Engineer: The target is SsgA, a sporulation and cell division protein from Streptomycetaceae: MNGDRARRPVPDDVPVLRLVLKRVLEGCLRRPVRAEFRFDRDSPMVVSVALAPTRGPSVTWRIGRGLLYQGLFEESGEGRVQVWPALGREGGTAMLRLESRESSALLEVPVPPLAGWLEDTYAALPAEAELDALDWDGFVAGVLGGRRPTGEC

The starting design is a 71-residue minibinder: DLLERIKDAFLDILEKLGNEGYYKFWSEFIKVAEEILKEEEDIDKIVERVLKAAKKLVKKVLNNGFQEVSQ

Folding the sequences together gives this model.
Amino acid sequence: MNGDRARRPVPDDVPVLRLVLKRVLEGCLRRPVRAEFRFDRDSPMVVSVALAPTRGPSVTWRIGRGLLYQGLFEESGEGRVQVWPALGREGGTAMLRLESRESSALLEVPVPPLAGWLEDTYAALPAEAELDALDWDGFVAGVLGGRRPTGEC
Amino acid sequence: DLLERIKDAFLDILEKLGNEGYYKFWSEFIKVAEEILKEEEDIDKIVERVLKAAKKLVKKVLNNGFQEVSQ
């Protein structure tokens, strides 16, 4: 996916991606929803997706970066977020289903700009480095009571 | 003691992910940790297996997605 990108200079920021998505409603009706996709290097496993409908408050979702990217090309997601390529669209549109306690939304997403933007986030911080953003050395130290595993118990 | 340190260490990882909904996987992790402690007496092997299980569960948590209240 992004194996050769670890050697490039890391960009300071990945700009916010702004898209107009289409919320799919009954009877093939679609309404525009403005979306902002944000990437934060301190939480590289997720992307923040702010959705602003014409009426009502904006909501923000945190969606796994890998879940979102993979979903542009094959079905992805096991829970409240599901992403899959649109039937009959050969890579130009994907579907995003978001389920909350109170409602669900089905959105059409343009693949090329989102895929390109996610690829920019992978250039900034590769998928292989995502888990390294968490303090696993601290996890090990906590289990050992502050000692290294190499015989310092 | 050792189980409690394992629990606390995993909670610290979950809290760094920043969503309380992640606590659903906490009980799954504890079950795995208890099984590891029944099977292993070597602290180095316990740490290795618990670390591997924790990383696997973090990936699983991220595949669920979740909504934030933002306004």
């Amino acid at each position: 996916m992004n194996g050769d990108r670890a050697r490039r200079p890391v960009p300071d920021d990945v700009p916010v991606l702004r898209l107009v998505l289409k919320r799919v409603l009954e009877g093939c009706l679609r309404r525009p929803v403005r979306a902002e996709f944000r990437f934060d290097r301190d939480s590289p496993m997720v992307v923040s997706v702010a959705l602003a409908p014409t009426r009502g408050p904006s909501v923000t979702w945190r969606i796994g970066r890998g879940l979102l990217y993979q979903g542009l090309f094959e079905e992805s997601g096991e829970g409240r977020v599901q992403v899959w390529p649109a039937l009959g669209r050969e890579g130009g549109t994907a579907m995003l289903r978001l389920e909350s306690r109170e409602s669900s939304a089905l959105l059409e997403v343009p693949v090329p700009p989102l895929a390109g933007w996610l690829e920019d986030t992978y250039a900034a911080l590769p998928a292989e480095a995502e888990l390294d953003a968490l303090d696993w050395d601290g996890f090990v130290a906590g289990v050992l009571g502050g000692r290294r595993p190499t015989g310092e118990c | 003691d050792l189980l409690e340190r394992i629990k606390d260490a995993f909670l610290d990882i979950l809290e760094k992910l920043g969503n309380e909904g992640y606590y659903k996987f906490w009980s799954e992790f504890i079950k795995v940790a208890e099984e590891i402690l029944k099977e292993e007496e070597d602290i180095d092997k316990i740490v290795e297996r618990v670390l591997k299980a924790a990383k696997k569960l973090v990936k699983k948590v991220l595949n669920n997605g979740f909504q934030e209240v933002s306004q």

Where does it sit?

Analyst: Its first and third helices cover a hydrophobic target patch around Trp136, Phe139 and Val143, while its tail pairs with the target strand carrying Thr60 and Arg62. All structures and binding effects here are computed, not measured.

Engineer: The first candidate combines Y22L, L51V and F66Y. Binder Tyr22 has no steady contact, Leu51 touches target Trp136, Phe139 and Val140, and Phe66 pairs backbones with target Arg62. How is recognition affected?

Analyst: Predicted recognition is essentially the same, so the start remains the baseline. Leu22 stays unengaged, and Val51 reaches only target Phe139. Tyr66 keeps the backbone bond, which needs no particular side chain.

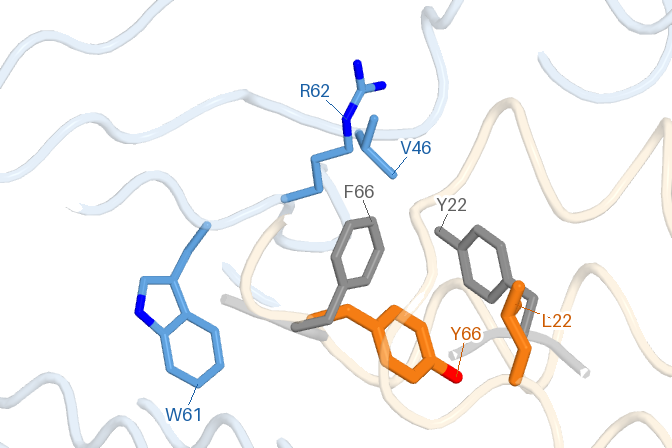
F66Y and Y22L near target Val46, Trp61 and Arg62, with old side chains gray, new ones orange and target residues blue. The close-ups each come from a single predicted structure, whose polar contacts are dashed; the description keeps to bonds found in a majority of the models.

Engineer: Could L51A, trimming that same leucine further, cost the binder some grip?

Analyst: No, the predicted grip stays as before. Ala51 keeps target Phe139 but loses Trp136 and Val140, so the leucine's reach seems dispensable.

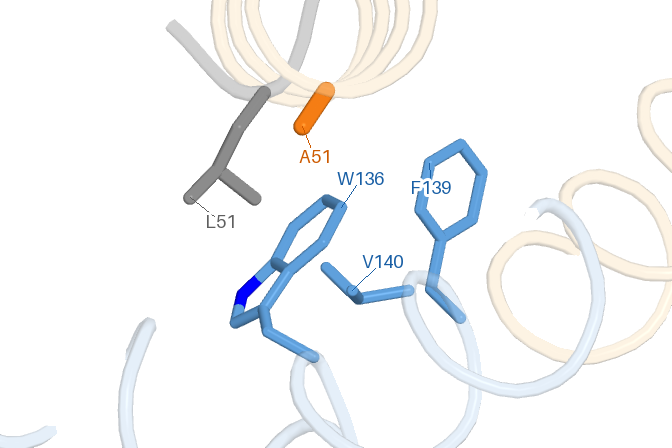
L51A beside target Trp136, Phe139 and Val140.

Engineer: Binder Leu37 has no lasting contact, Phe66 bonds to target Arg62, and Gln67 rests on target Trp61. Is binding better after L37M, F66E and Q67G?

Analyst: Not better; unchanged in the prediction. None of the new residues holds a contact, and binder Glu68 loses its backbone bond to target Thr60. Perhaps the helices carry enough of the interface to compensate.

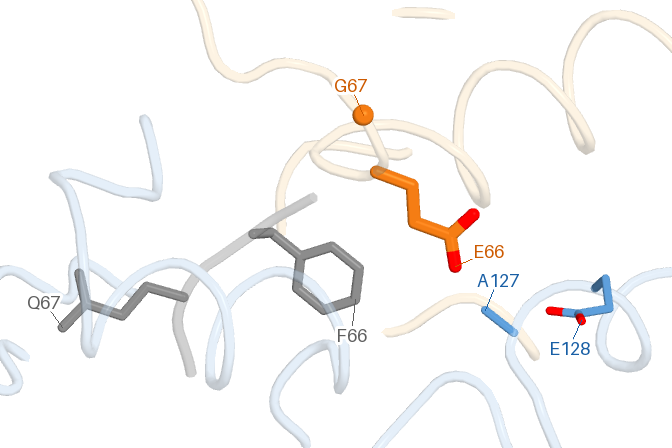
Q67G and F66E near target Ala127 and Glu128, with the old binder laid onto the new pose.

Engineer: What do A9D, L62A and Q71N do to recognition? Binder Ala9 touches target Phe139, Leu62 touches target Met45, and Gln71 has no steady partner.

Analyst: Predicted recognition suffers, and no reliable pose emerges. Burying aspartate against an aromatic ring could be costly, as could losing the leucine's packing, but these effects aren't separated.

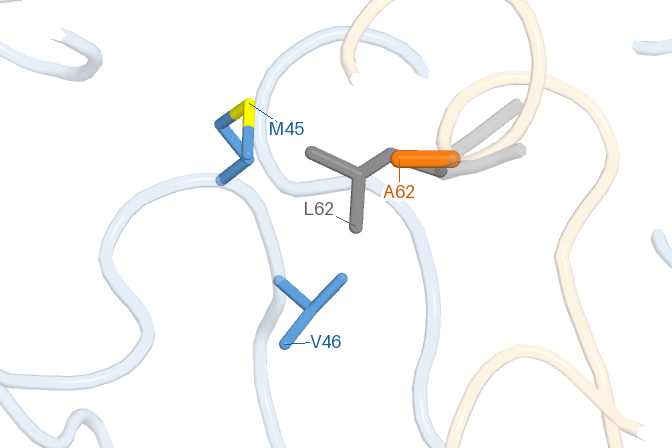
L62A near target Met45 and Val46.

Engineer: Binder Ile6 lies against target Val143. Could I6L weaken the grip?

Analyst: No, the modelled grip holds steady. Leu6 covers the same valine, as suits a similarly sized hydrophobic residue.

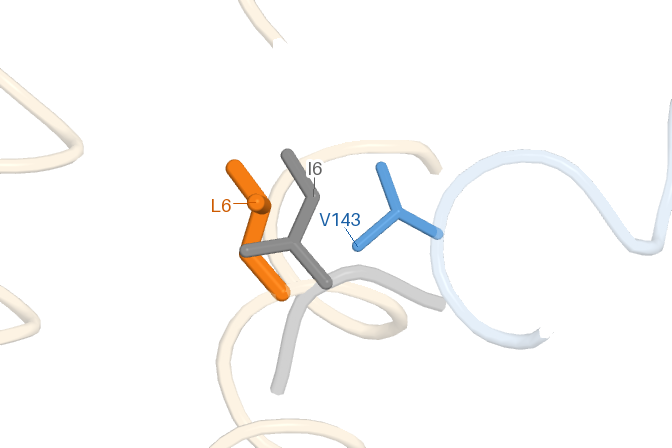
I6L beside target Val143.

Engineer: Is binding better after Q67D, replacing the glutamine on target Trp61?

Analyst: It's predicted to be unchanged. Asp67 keeps that contact and adds a salt bridge to target Arg80. Water may compete too well for these charges to leave a net gain.

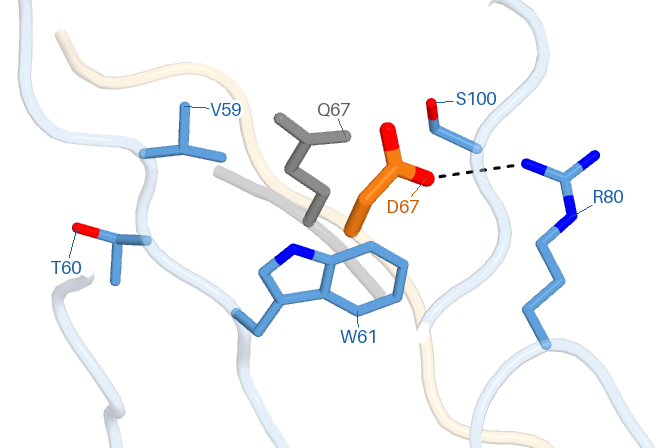
Q67D among target Val59, Thr60, Trp61, Arg80 and Ser100.

Engineer: Binder Ala54 nestles against target Trp136 and Phe139. How does A54M affect recognition?

Analyst: Computed recognition looks much the same. Met54 touches both rings, but binder Phe10 loses target Phe139 and binder Val58 loses target Trp136. Flexible methionine apparently fits at its neighbours' expense.

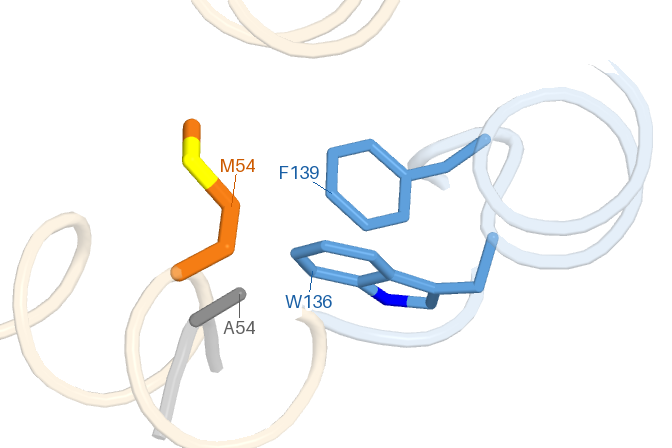
A54M against target Trp136 and Phe139.

Engineer: Binder Arg5 hydrogen-bonds to the backbone of target Val143 and touches Gly145. Ile6 shares that valine, and Leu51 sits on the hydrophobic patch. Could R5W, I6Y and L51F cost some grip?

Analyst: Yes, the predicted grip loosens sharply, with no trustworthy pose. Three aromatic replacements may overcrowd the interface, though none can be blamed individually.

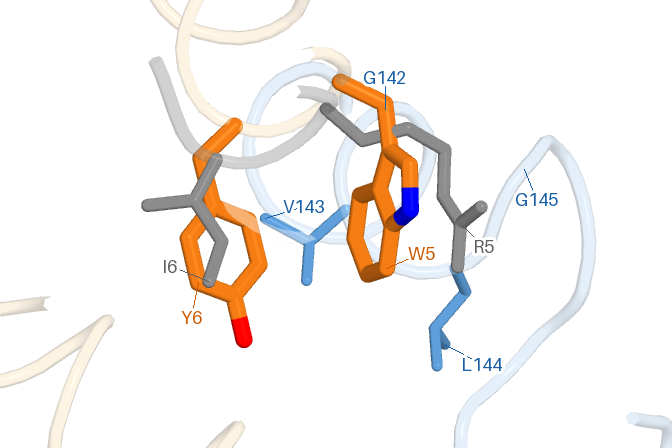
R5W and I6Y near target Gly142 through Gly145, with the variant laid onto the earlier pose.

Engineer: Is binding better after L17K, L51F and E68D? Besides Leu51, these replace binder Leu17, which touches target Met45, Leu134 and Arg62, and Glu68, which pairs backbones with target Thr60 and salt-bridges Arg62.

Analyst: No, it's predicted to be worse, and the placement is uncertain. A buried lysine, a crowding ring or a shorter acid could each contribute.

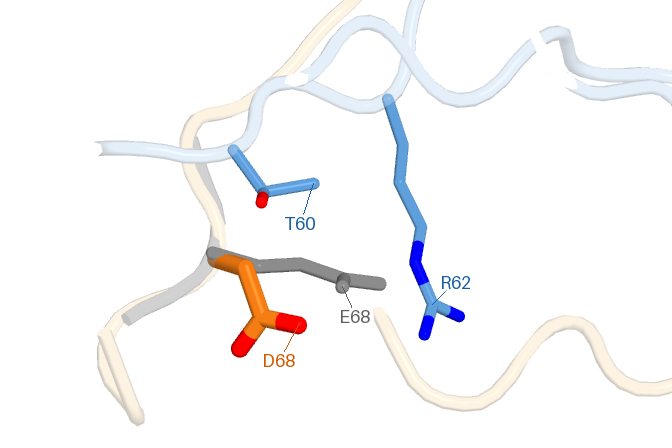
E68D near target Thr60 and Arg62.

Engineer: Binder Asn63, ending the third helix, only grazes target Leu67, Gly77 and Glu78. What does N63M do to recognition?

Analyst: Predicted recognition improves greatly, and this candidate becomes the baseline. Met63 packs against target Leu67 and Glu78 and forms a backbone hydrogen bond with the latter. Its longer, nonpolar side chain probably fills space that asparagine leaves open, anchoring the helix end.

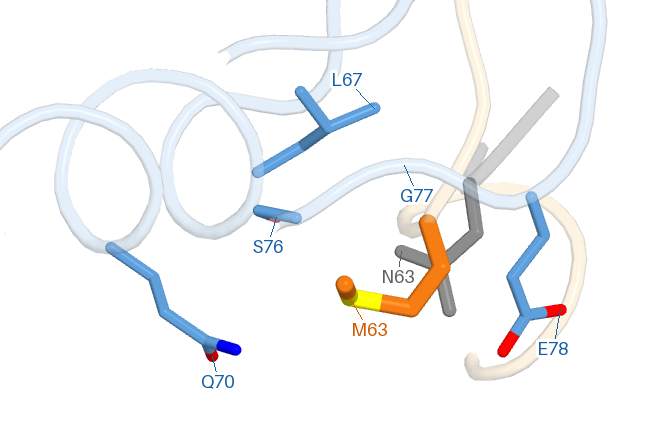
N63M among target Leu67, Gln70, Ser76, Gly77 and Glu78.

Engineer: In this baseline, binder Arg5 still bonds to target Val143, Lys16 leans on target Leu134, and Lys59 on target Leu131. Could R5Y, K16S and K59M loosen the grip?

Analyst: Yes, severely in the prediction, leaving no dependable pose. Arginine and lysine offer long nonpolar stems as well as charged tips, and losing either feature might matter. The individual effects are unresolved.

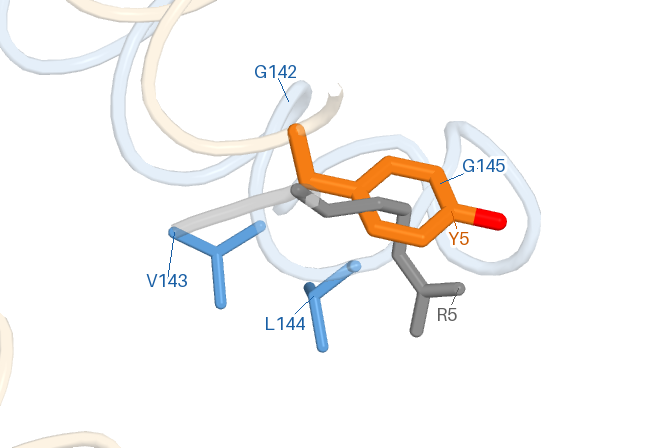
R5Y near target Gly142 through Gly145, with the variant laid onto the earlier pose.

Engineer: Is binding better after K16H, L51Y and K59W, replacing those two lysines and the leucine on target Trp136, Phe139 and Val140?

Analyst: No, computed binding is far worse, without a credible pose. Every candidate with a ring at binder position 51 has lost ground, which suggests crowding, but other mutations always accompany it.

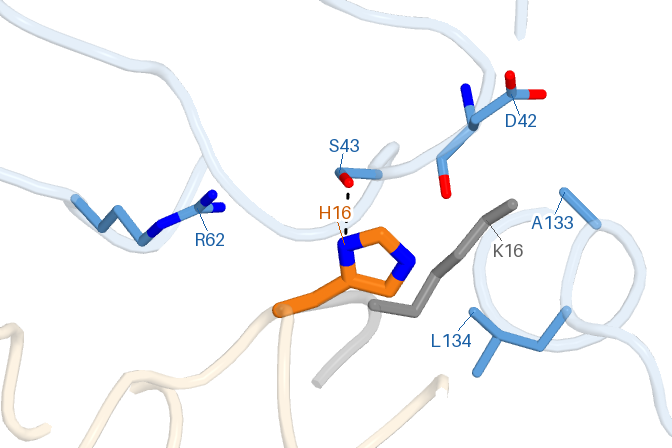
K16H near target Asp42, Ser43, Arg62, Ala133 and Leu134.

Engineer: How do W26L, I43L and K56E affect recognition? Binder Ile43 touches target Leu144, while Trp26 and Lys56 have no steady target contact.

Analyst: Predicted recognition improves, and all three join Met63 in the baseline. Leu43 still touches target Leu144, and the other two remain unengaged. The contacts don't explain the gain or show which mutation supplies it.

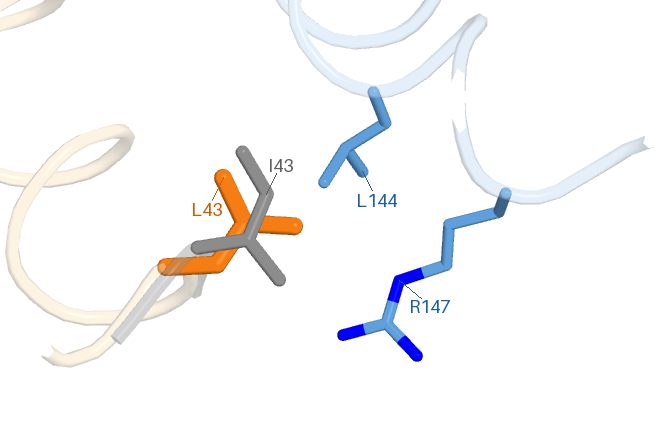
I43L near target Leu144 and Arg147.

Engineer: Binder Asn64, in the loop before the tail, now pairs backbones with target Gly64. Could N64S cost some grip?

Analyst: Yes, the modelled grip loosens. Ser64 bonds instead to the backbone of target Arg80 and Val81. Asparagine readily adopts unusual turn geometries, so it may set this loop more favourably.

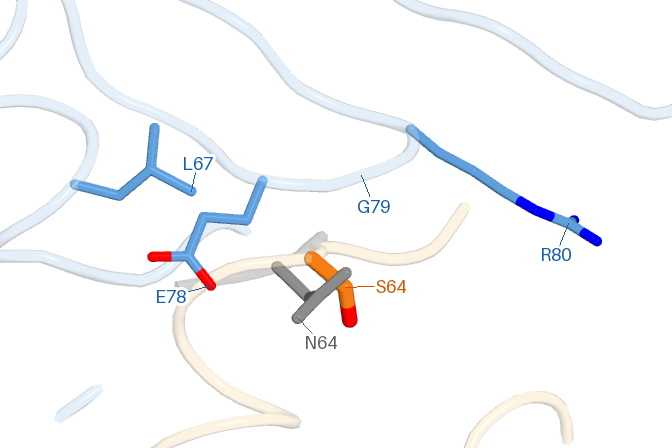
N64S near target Leu67, Glu78, Gly79 and Arg80.

Engineer: Is binding better when N64S comes with D44E and E68K? Binder Asp44 has no stable contact, while Asn64 holds target Gly64 and Glu68 holds target Thr60 and Arg62.

Analyst: No, predicted binding is worse. Glu44 is unengaged, and Ser64 and Lys68 only brush the target. Lysine may be repelled by target Arg62, although N64S is already unfavourable alone.

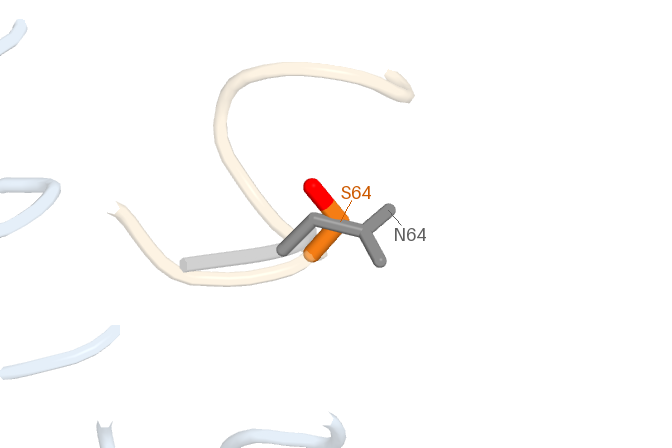
N64S, with the old binder laid onto the new pose and no target residue close enough to draw.

Engineer: What does Q71N alone do to recognition? That terminal glutamine has no regular partner.

Analyst: Predicted recognition is essentially the same, and Asn71 finds no partner either. That points toward A9D or L62A in the earlier combination, though the baseline has since changed.

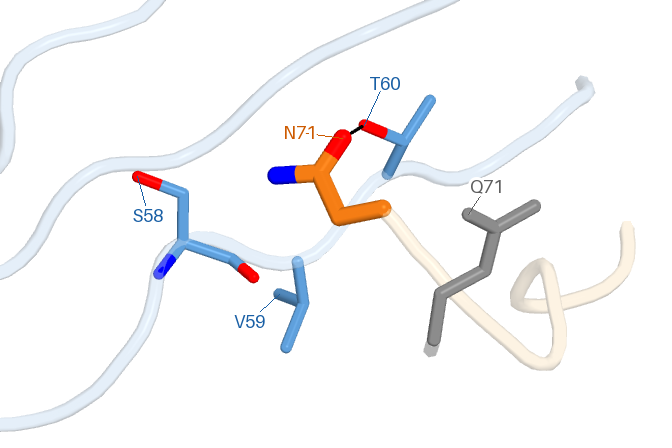
Q71N near target Ser58, Val59 and Thr60, with the old binder laid onto the new pose.

Engineer: Could A54I, replacing the alanine against target Trp136 and Phe139, cost some grip?

Analyst: Yes, the predicted loss is large. Ile54 touches both rings, but binder Phe10, Ile13 and Phe29 all lose target Phe139. Isoleucine branches next to the backbone and probably cannot bend aside as methionine can, so it disrupts the surrounding packing.

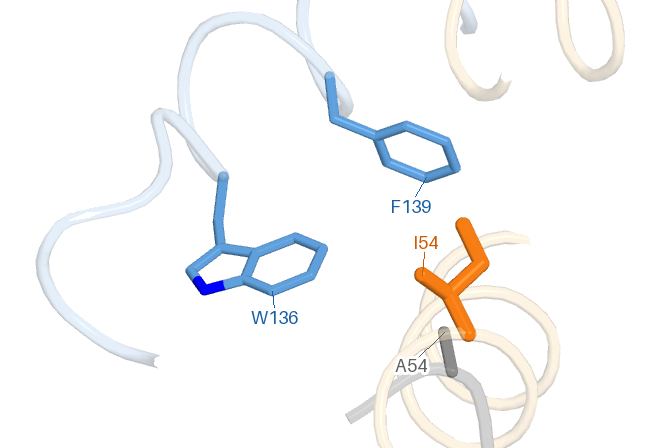
A54I against target Trp136 and Phe139.

Engineer: Is binding better after D44E alone, at that unengaged aspartate?

Analyst: Not better; about the same by computation. Glu44 keeps the charge and still has no steady contact. Binder Lys59 slips off target Leu131 without evident cost.

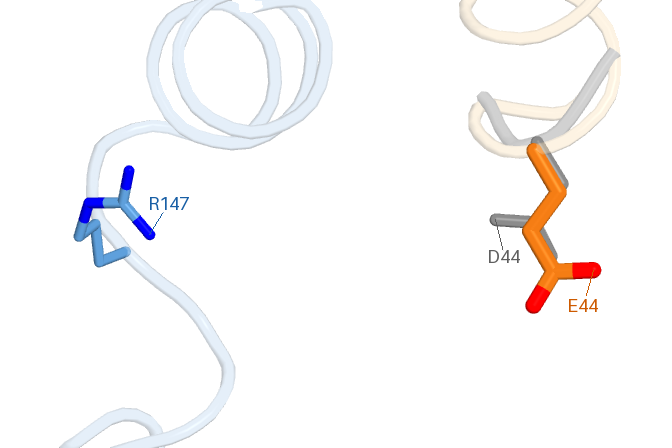
D44E near target Arg147.

Engineer: How does E68Y affect recognition? The glutamate pairs backbones with target Thr60, packs against Thr60 and Arg62, and salt-bridges that arginine.

Analyst: Predicted recognition suffers. Tyr68 keeps the backbone bond and packing but loses the salt bridge, and binder Asn64 releases target Gly64. Glutamate's charge and reach probably matter, consistent with the aspartate and lysine combinations.

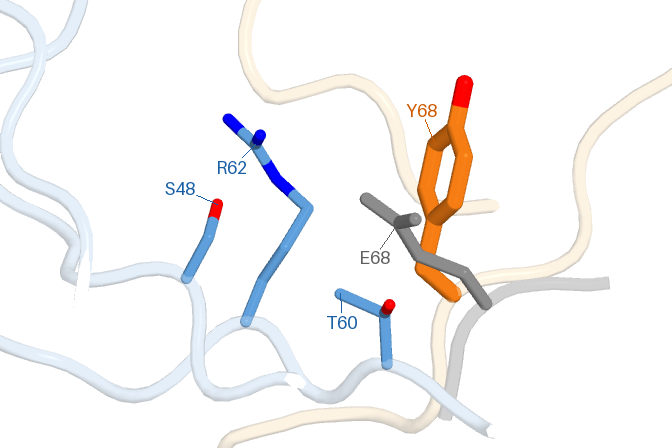
E68Y near target Ser48, Thr60 and Arg62.

Engineer: Which design comes out best overall?

Analyst: The baseline carrying W26L, I43L, K56E and N63M, with a confident modelled interface and far better predicted binding than the start: DLLERIKDAFLDILEKLGNEGYYKFLSEFIKVAEEILKEEEDLDKIVERVLKAAKELVKKVLMNGFQEVSQ

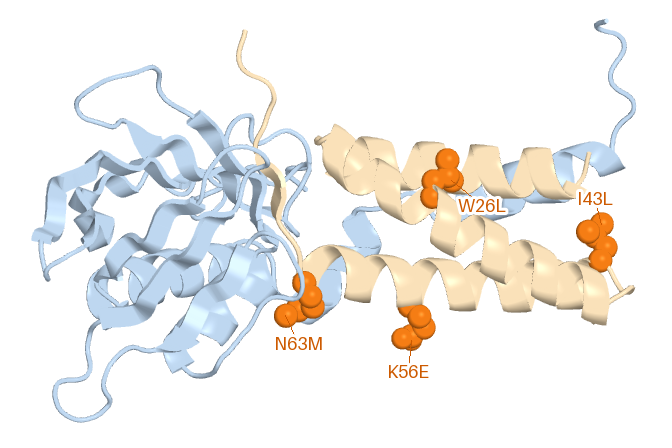
The final complex, with the target pale blue, the binder pale orange and side chains that differ from the start as orange spheres.

Engineer: So what does this target want from a binder?

Analyst: The predictions favour close hydrophobic packing over target Trp136, Phe139, Val140, Val143 and Leu144, supplied by binder Ile6, Ala9, Phe10, Ile13, Phe29, Leu43, Val47, Val50, Leu51 and Ala54. Position 54 suits alanine and tolerates methionine, but isoleucine is best avoided. Position 51 can shrink, while aromatics there are suspect.

The clearest predicted gain comes from methionine at binder position 63, against target Leu67 and Glu78. Beyond it, the predictions favour asparagine at 64 and glutamate at 68, facing target Arg62, while the side chains at 66, 67 and 71 look more forgiving. They also support keeping binder Arg5, Lys16, Leu17, Lys59 and Leu62 and keeping new charges off the hydrophobic face, though that evidence comes only from combined mutations.